The surface this nanobody covered on its target, a bacterial urease-associated protein, was mostly loop. A stretch rich in cysteine and glycine formed one part of the site and a segment near the C-terminus formed another, with a little helix and strand alongside.

Target sequence: MLQMRPNCECCNKDLPNESAEARICTFECTFCADCADTRLKGVCPNCGGGFTVRPSRPERLLAKYPPSTERVYKPEGCGAAAA

Starting nanobody: QVQLQESGGGLVQAGGSLRLSCAASGRTDDIIAHGWYRQAPGKEREFVATIYINGTTFYADSVKGRFTISRDNAKNTVYLQMNSLKPEDTAVYYCAARLLGEKYYGYDSEEYYDYWGQGTQVTVSS

All structures and outcomes here were computed, not measured. Residues are numbered sequentially along each chain, not by an antibody scheme. Each trial modified the current lead, initially the starting nanobody.

Trial 1 made Y105T and Y112M in the binder's CDR3 loop. Tyr105 had rested against target Glu76, while Tyr112 lay on target Pro45 and hydrogen-bonded to its backbone. The variant was predicted to lower affinity. It had no reliable pose, but methionine cannot make the tyrosine hydroxyl's hydrogen bond, which may have mattered.

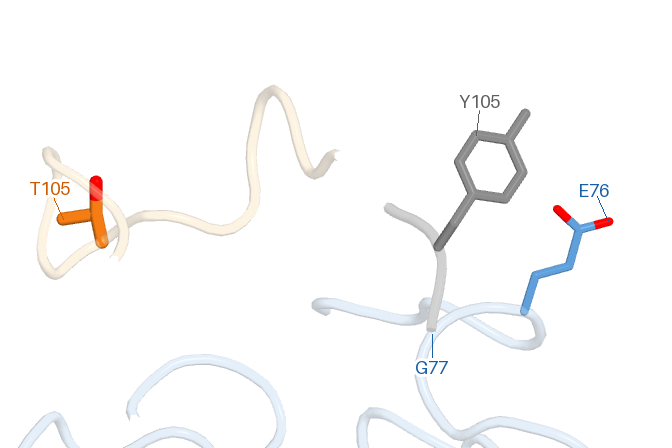
Y105T overlaid on the lead's pose near target Glu76 and Gly77, with the old side chain gray, the new one orange and the target blue. In every panel, a dashed line is a polar contact in that particular model; the description keeps to bonds found in a majority of the models.

Trial 2 paired Y52F in CDR2 with L100P in CDR3, where the old residues touched target Val43 and target Phe27 and Cys47, respectively. Incorporating both was expected to leave affinity about the same, so the lead stayed. Phe52 kept Val43 and added target Pro45, whereas Pro100 only grazed target Asn46. A gain and a loss may have cancelled.

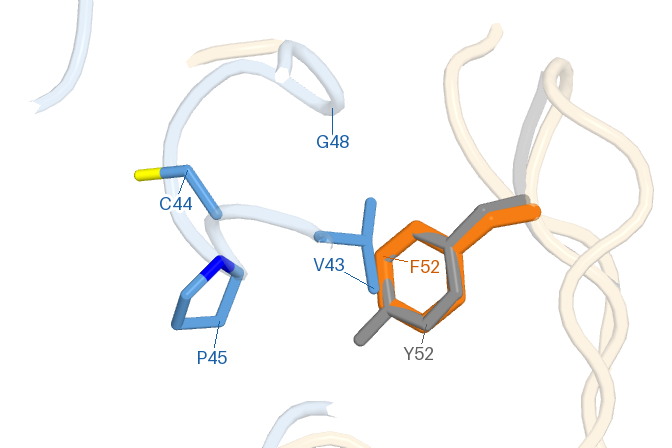
Y52F beside target Val43 and Pro45.

Trial 3 tried Y105R with Y112M, again replacing the tyrosines on target Glu76 and Pro45. Were these adopted, the prediction ran, the target would be held far more weakly. No dependable pose emerged. Arginine could in principle pair with Glu76, but any such benefit apparently fell short.

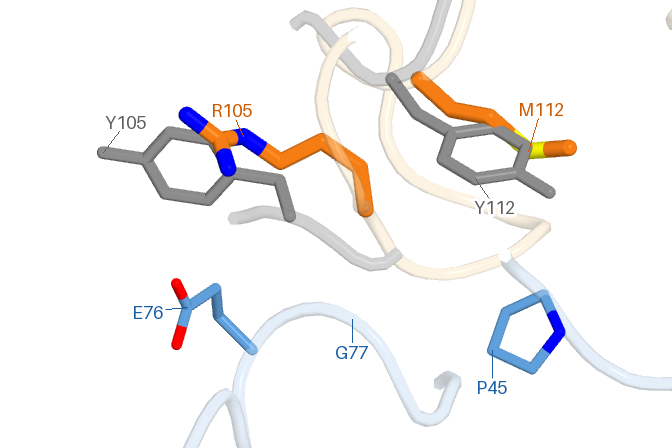
Y105R and Y112M with target Pro45, Glu76 and Gly77.

Trial 4 combined G106Y and Y112I. Binder Gly106 had shared a backbone hydrogen bond with target Glu76, and Tyr112 held target Pro45. The computed consequence was much worse binding. The geometry was uncertain, though a ring in place of glycine could crowd the closely paired backbones.

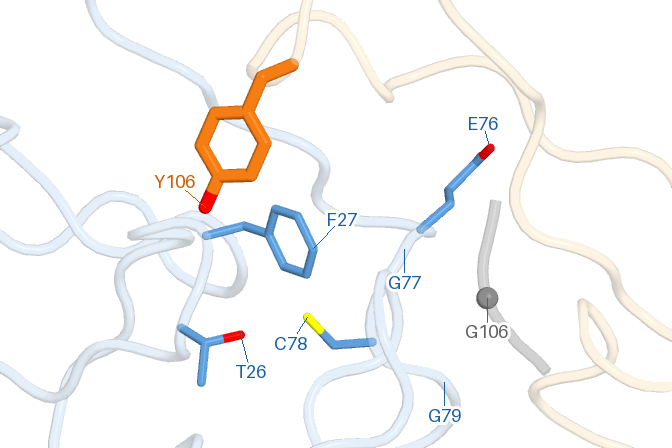
G106Y overlaid on the lead's pose, near target Phe27 and Glu76 through Gly79.

Trial 5 introduced F58L and G101D. Phe58 in CDR2 had covered target Leu40, Lys41 and Val43, while Gly101 in CDR3 bonded backbone to backbone with target Asn46. With both in place, predicted binding fell steeply, and the nanobody could not be placed reliably. A smaller hydrophobic contact or the loss of glycine's flexibility could be responsible.

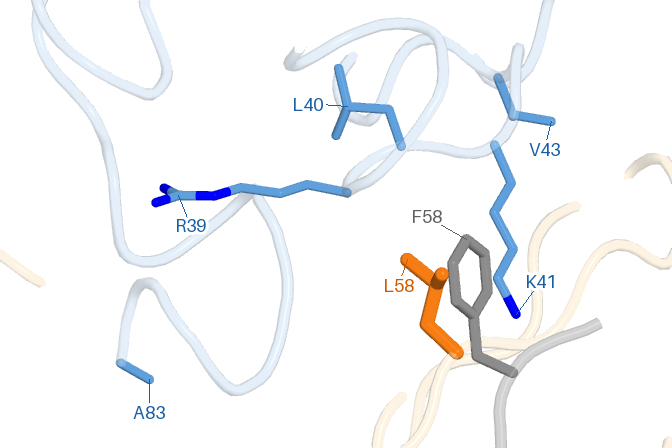
F58L near target Leu40, Lys41 and Val43.

Trial 6 made G101S and K103E, at positions whose backbones bonded to target Asn46 and Lys74, respectively. Relative to the current lead, the modelled pair seemed to strongly disfavor complex formation, and gave no trustworthy pose. Even serine may restrict a shape that glycine allows, although the charge reversal could equally be the cause.

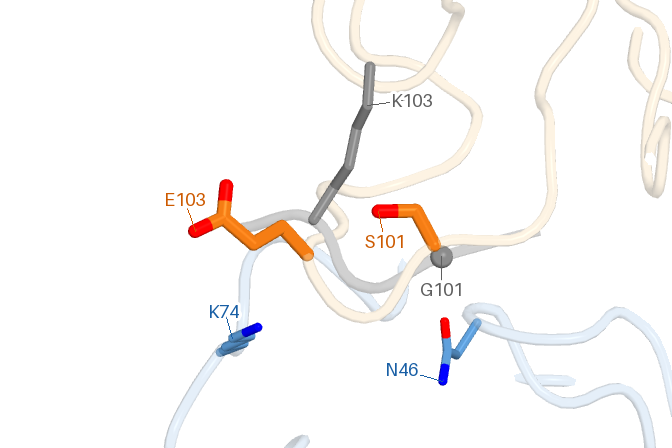
G101S and K103E with target Asn46 and Lys74.

Trial 7 joined F58W, at the contact with target Leu40, Lys41 and Val43, to D108F. Binder Asp108 had touched target Gly79 and hydrogen-bonded to the backbone of Ala80. This variant was predicted to lower affinity greatly. Its placement was unresolved, but phenylalanine cannot supply that bond, and tryptophan may have been too bulky.

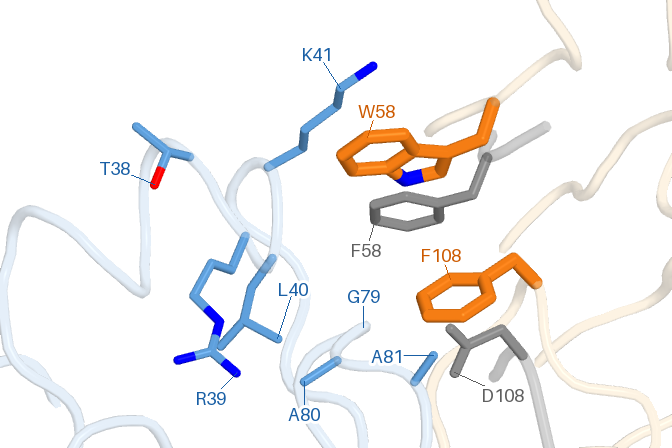
F58W and D108F with target Leu40, Lys41, Gly79 and Ala80.

Trial 8 returned to the tyrosines on target Glu76 and Pro45 with Y105R and Y112F. Incorporating them was expected to reduce affinity sharply, and no convincing pose was found. Keeping a ring at 112 did not rescue the arginine variant, suggesting that the hydroxyl mattered, that Arg105 was harmful, or both.

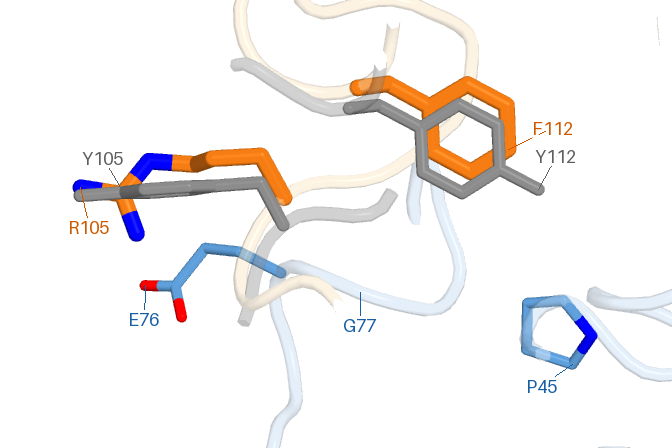
Y105R and Y112F with target Pro45, Glu76 and Gly77.

Trial 9 made Y104F and D108E. Binder Tyr104 had leaned on target Lys74 and Glu76, with a backbone bond to Gly77, and Asp108 met target Gly79 and Ala80. If these were adopted, the target was predicted to be held much more weakly. Without a settled pose, contacts could not explain so large an effect from such conservative substitutions.

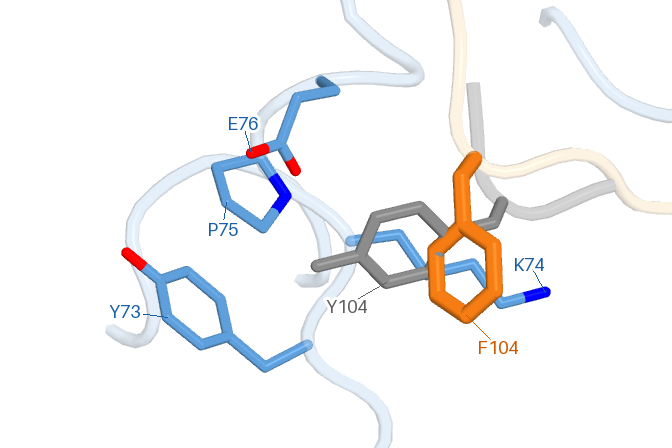
Y104F beside target Tyr73 through Glu76.

Trial 10 combined Y52L, at the contact with target Val43, and R98N in CDR3, where arginine only brushed target Pro45 and Asn46. The consequence in the model was far poorer binding, with no clear pose. The ring at 52 may have been needed, or Arg98 may have helped shape its loop.

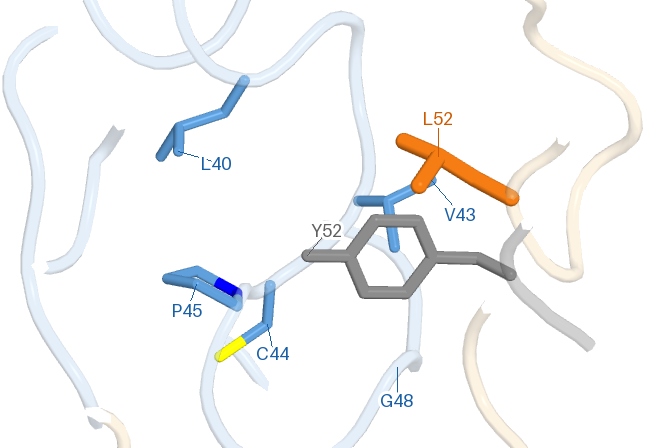
Y52L near target Val43, Cys44 and Pro45.

Trial 11 brought N54R and Y104M. Asn54 in CDR2 had scarcely reached target Gly42, Val43 and Gly48, while Tyr104 lay against target Lys74 and Glu76. With these in place, predicted binding rose, and the variant became the current lead. Arg54 reached target Gly49, and Met104 gave up Glu76 but kept Lys74 and the backbone bond to Gly77. Arginine's length or methionine's flexibility may have improved the fit.

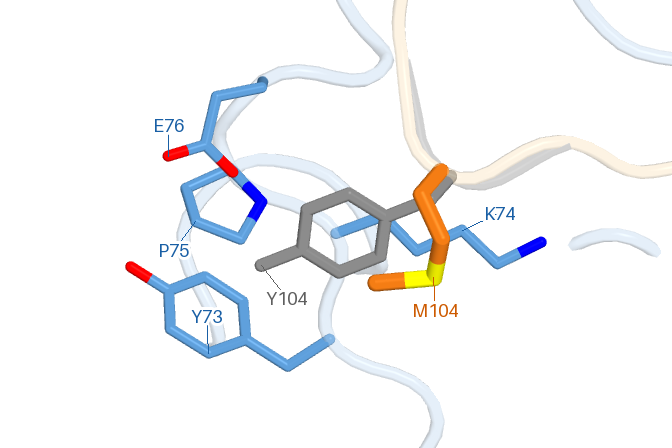
Y104M beside target Tyr73 through Glu76.

Trial 12 applied R54N, at the contact with target Gly49, and T56I, where the CDR2 threonine touched target Lys41 and Val43. Relative to the current lead, the pair was computed to disfavor complex formation. Asn54 now sat against Val43, and Ile56 kept threonine's partners. That hints at the value of reaching Gly49, without clearing isoleucine of blame.

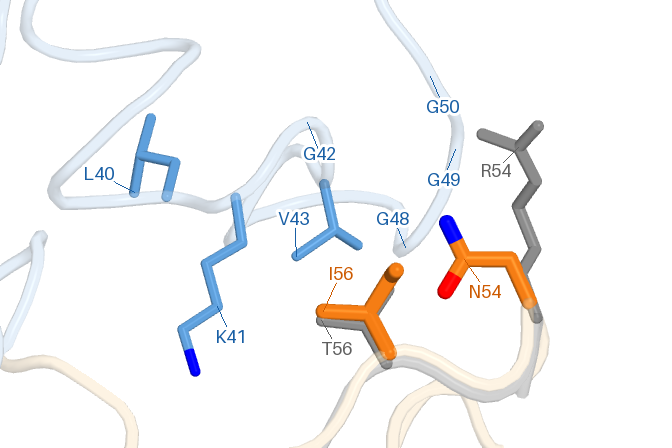
R54N and T56I near target Lys41, Val43 and Gly49.

Trial 13 made G106T and Y107T, changing the glycine bonded to target Glu76 and the tyrosine lying on target Gly79. The variant was predicted to lower affinity severely and lacked a reliable pose. Branched threonine may have distorted the backbone at 106 or covered Gly79 less well than a flat ring.

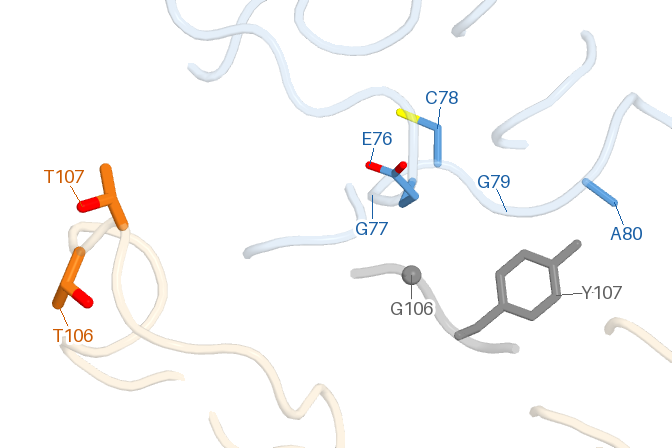
G106T and Y107T overlaid on the lead's pose along target Glu76 through Ala80.

Trial 14 used R54S and Y107S, at the contacts with target Gly49 and Gly79. Incorporating both was expected to cut affinity heavily. The pose was in doubt, but serine was plausibly too short, since a target glycine has no side chain to meet its partner halfway.

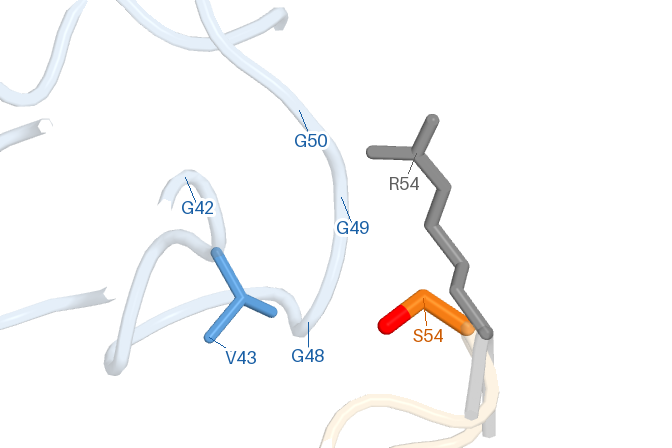
R54S near target Val43, Gly48 and Gly49.

Trial 15 paired L100F with Y105K, where leucine had touched target Phe27 and Cys47, and tyrosine target Glu76. On adopting them, the nanobody was predicted to hold the target more tightly, and both were carried forward. Phe100 kept leucine's partners and added target Asn46, while Lys105 formed a salt bridge with Glu76. Broader packing, charge pairing or both probably helped, even though binder Glu102 now sat near the like-charged target Glu9.

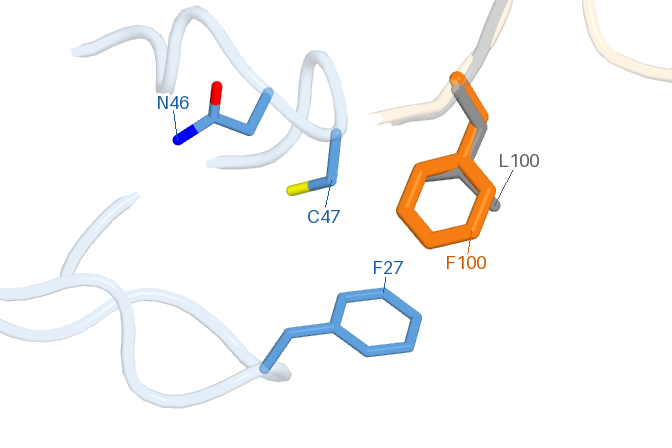
L100F with target Phe27, Asn46 and Cys47.

Trial 16 tested I32R and R98Y. In the current lead, Ile32 of CDR1 rested on target Cys47 and Gly48, and Arg98 hydrogen-bonded to the backbone of target Pro45. The predicted consequence was weaker binding. Arg32 kept only Cys47, while Tyr98 bonded to the backbones of Pro45 and Asn46 and pressed against the latter. Losing the hydrophobic isoleucine may have outweighed those additions.

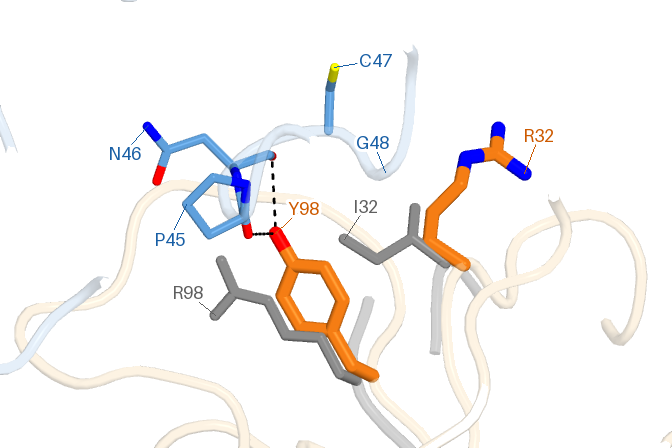
I32R and R98Y along target Pro45 through Gly48.

Trial 17 made R98K and E102Y. Arg98 had bonded to target Pro45, and Glu102 formed a salt bridge with target Lys74 while lying near Glu9. With these in place, modelled binding rose, and the variant took the lead. Lys98 only skimmed Pro45 and Asn46, whereas Tyr102 settled against target Cys29 and Asn46. New packing and relief from charge repulsion may have repaid the lost salt bridge and hydrogen bond.

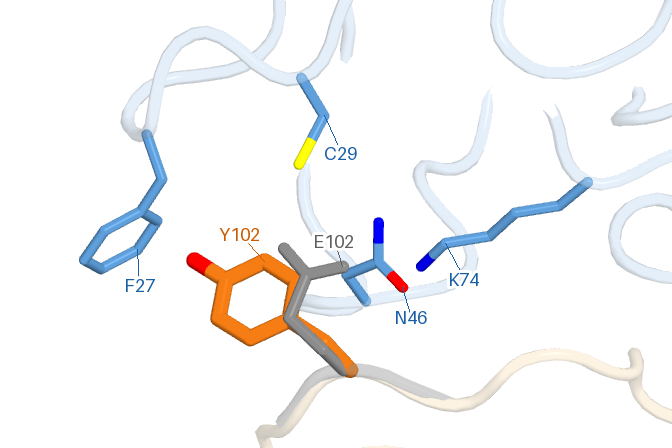
E102Y among target Phe27, Cys29, Asn46 and Lys74.

That variant was the best overall, carrying N54R, R98K, L100F, E102Y, Y104M and Y105K. It was predicted to bind far better than the start, with a confidently modelled interface.

Final nanobody: QVQLQESGGGLVQAGGSLRLSCAASGRTDDIIAHGWYRQAPGKEREFVATIYIRGTTFYADSVKGRFTISRDNAKNTVYLQMNSLKPEDTAVYYCAAKLFGYKMKGYDSEEYYDYWGQGTQVTVSS

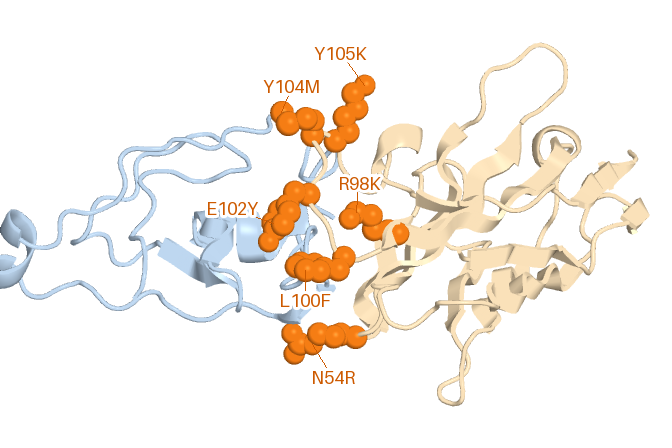
The final complex, with the target pale blue, the binder pale orange and the substituted side chains as orange spheres.

For this target, the predictions favor a CDR3 that follows the exposed loops closely. The backbones of binder Gly101, Lys103 and Gly106 bonded to target Asn46, Lys74 and Glu76, while the side chains of binder Asp108 and Tyr112 bonded to target backbone. Around these, they favor aromatic rings at 100 and 102 by target Phe27, Cys29 and Asn46, another at 107 over Gly79, methionine at 104 against Lys74, and lysine at 105 facing Glu76. Elsewhere they favor hydrophobic Ile32, rings at 52 and 58 with Thr56 over the target's Leu40 to Val43 stretch, and a long side chain at 54 reaching Gly49.

They argue against replacing the binder's Gly101 or Gly106, altering Asp108 or Tyr112, shrinking Tyr107, or leaving an acid near target Glu9. Arginine at 105 fared poorly, but only ever appeared alongside the loss of Tyr112. Because every trial changed a pair of residues, each single-position preference remains an inference.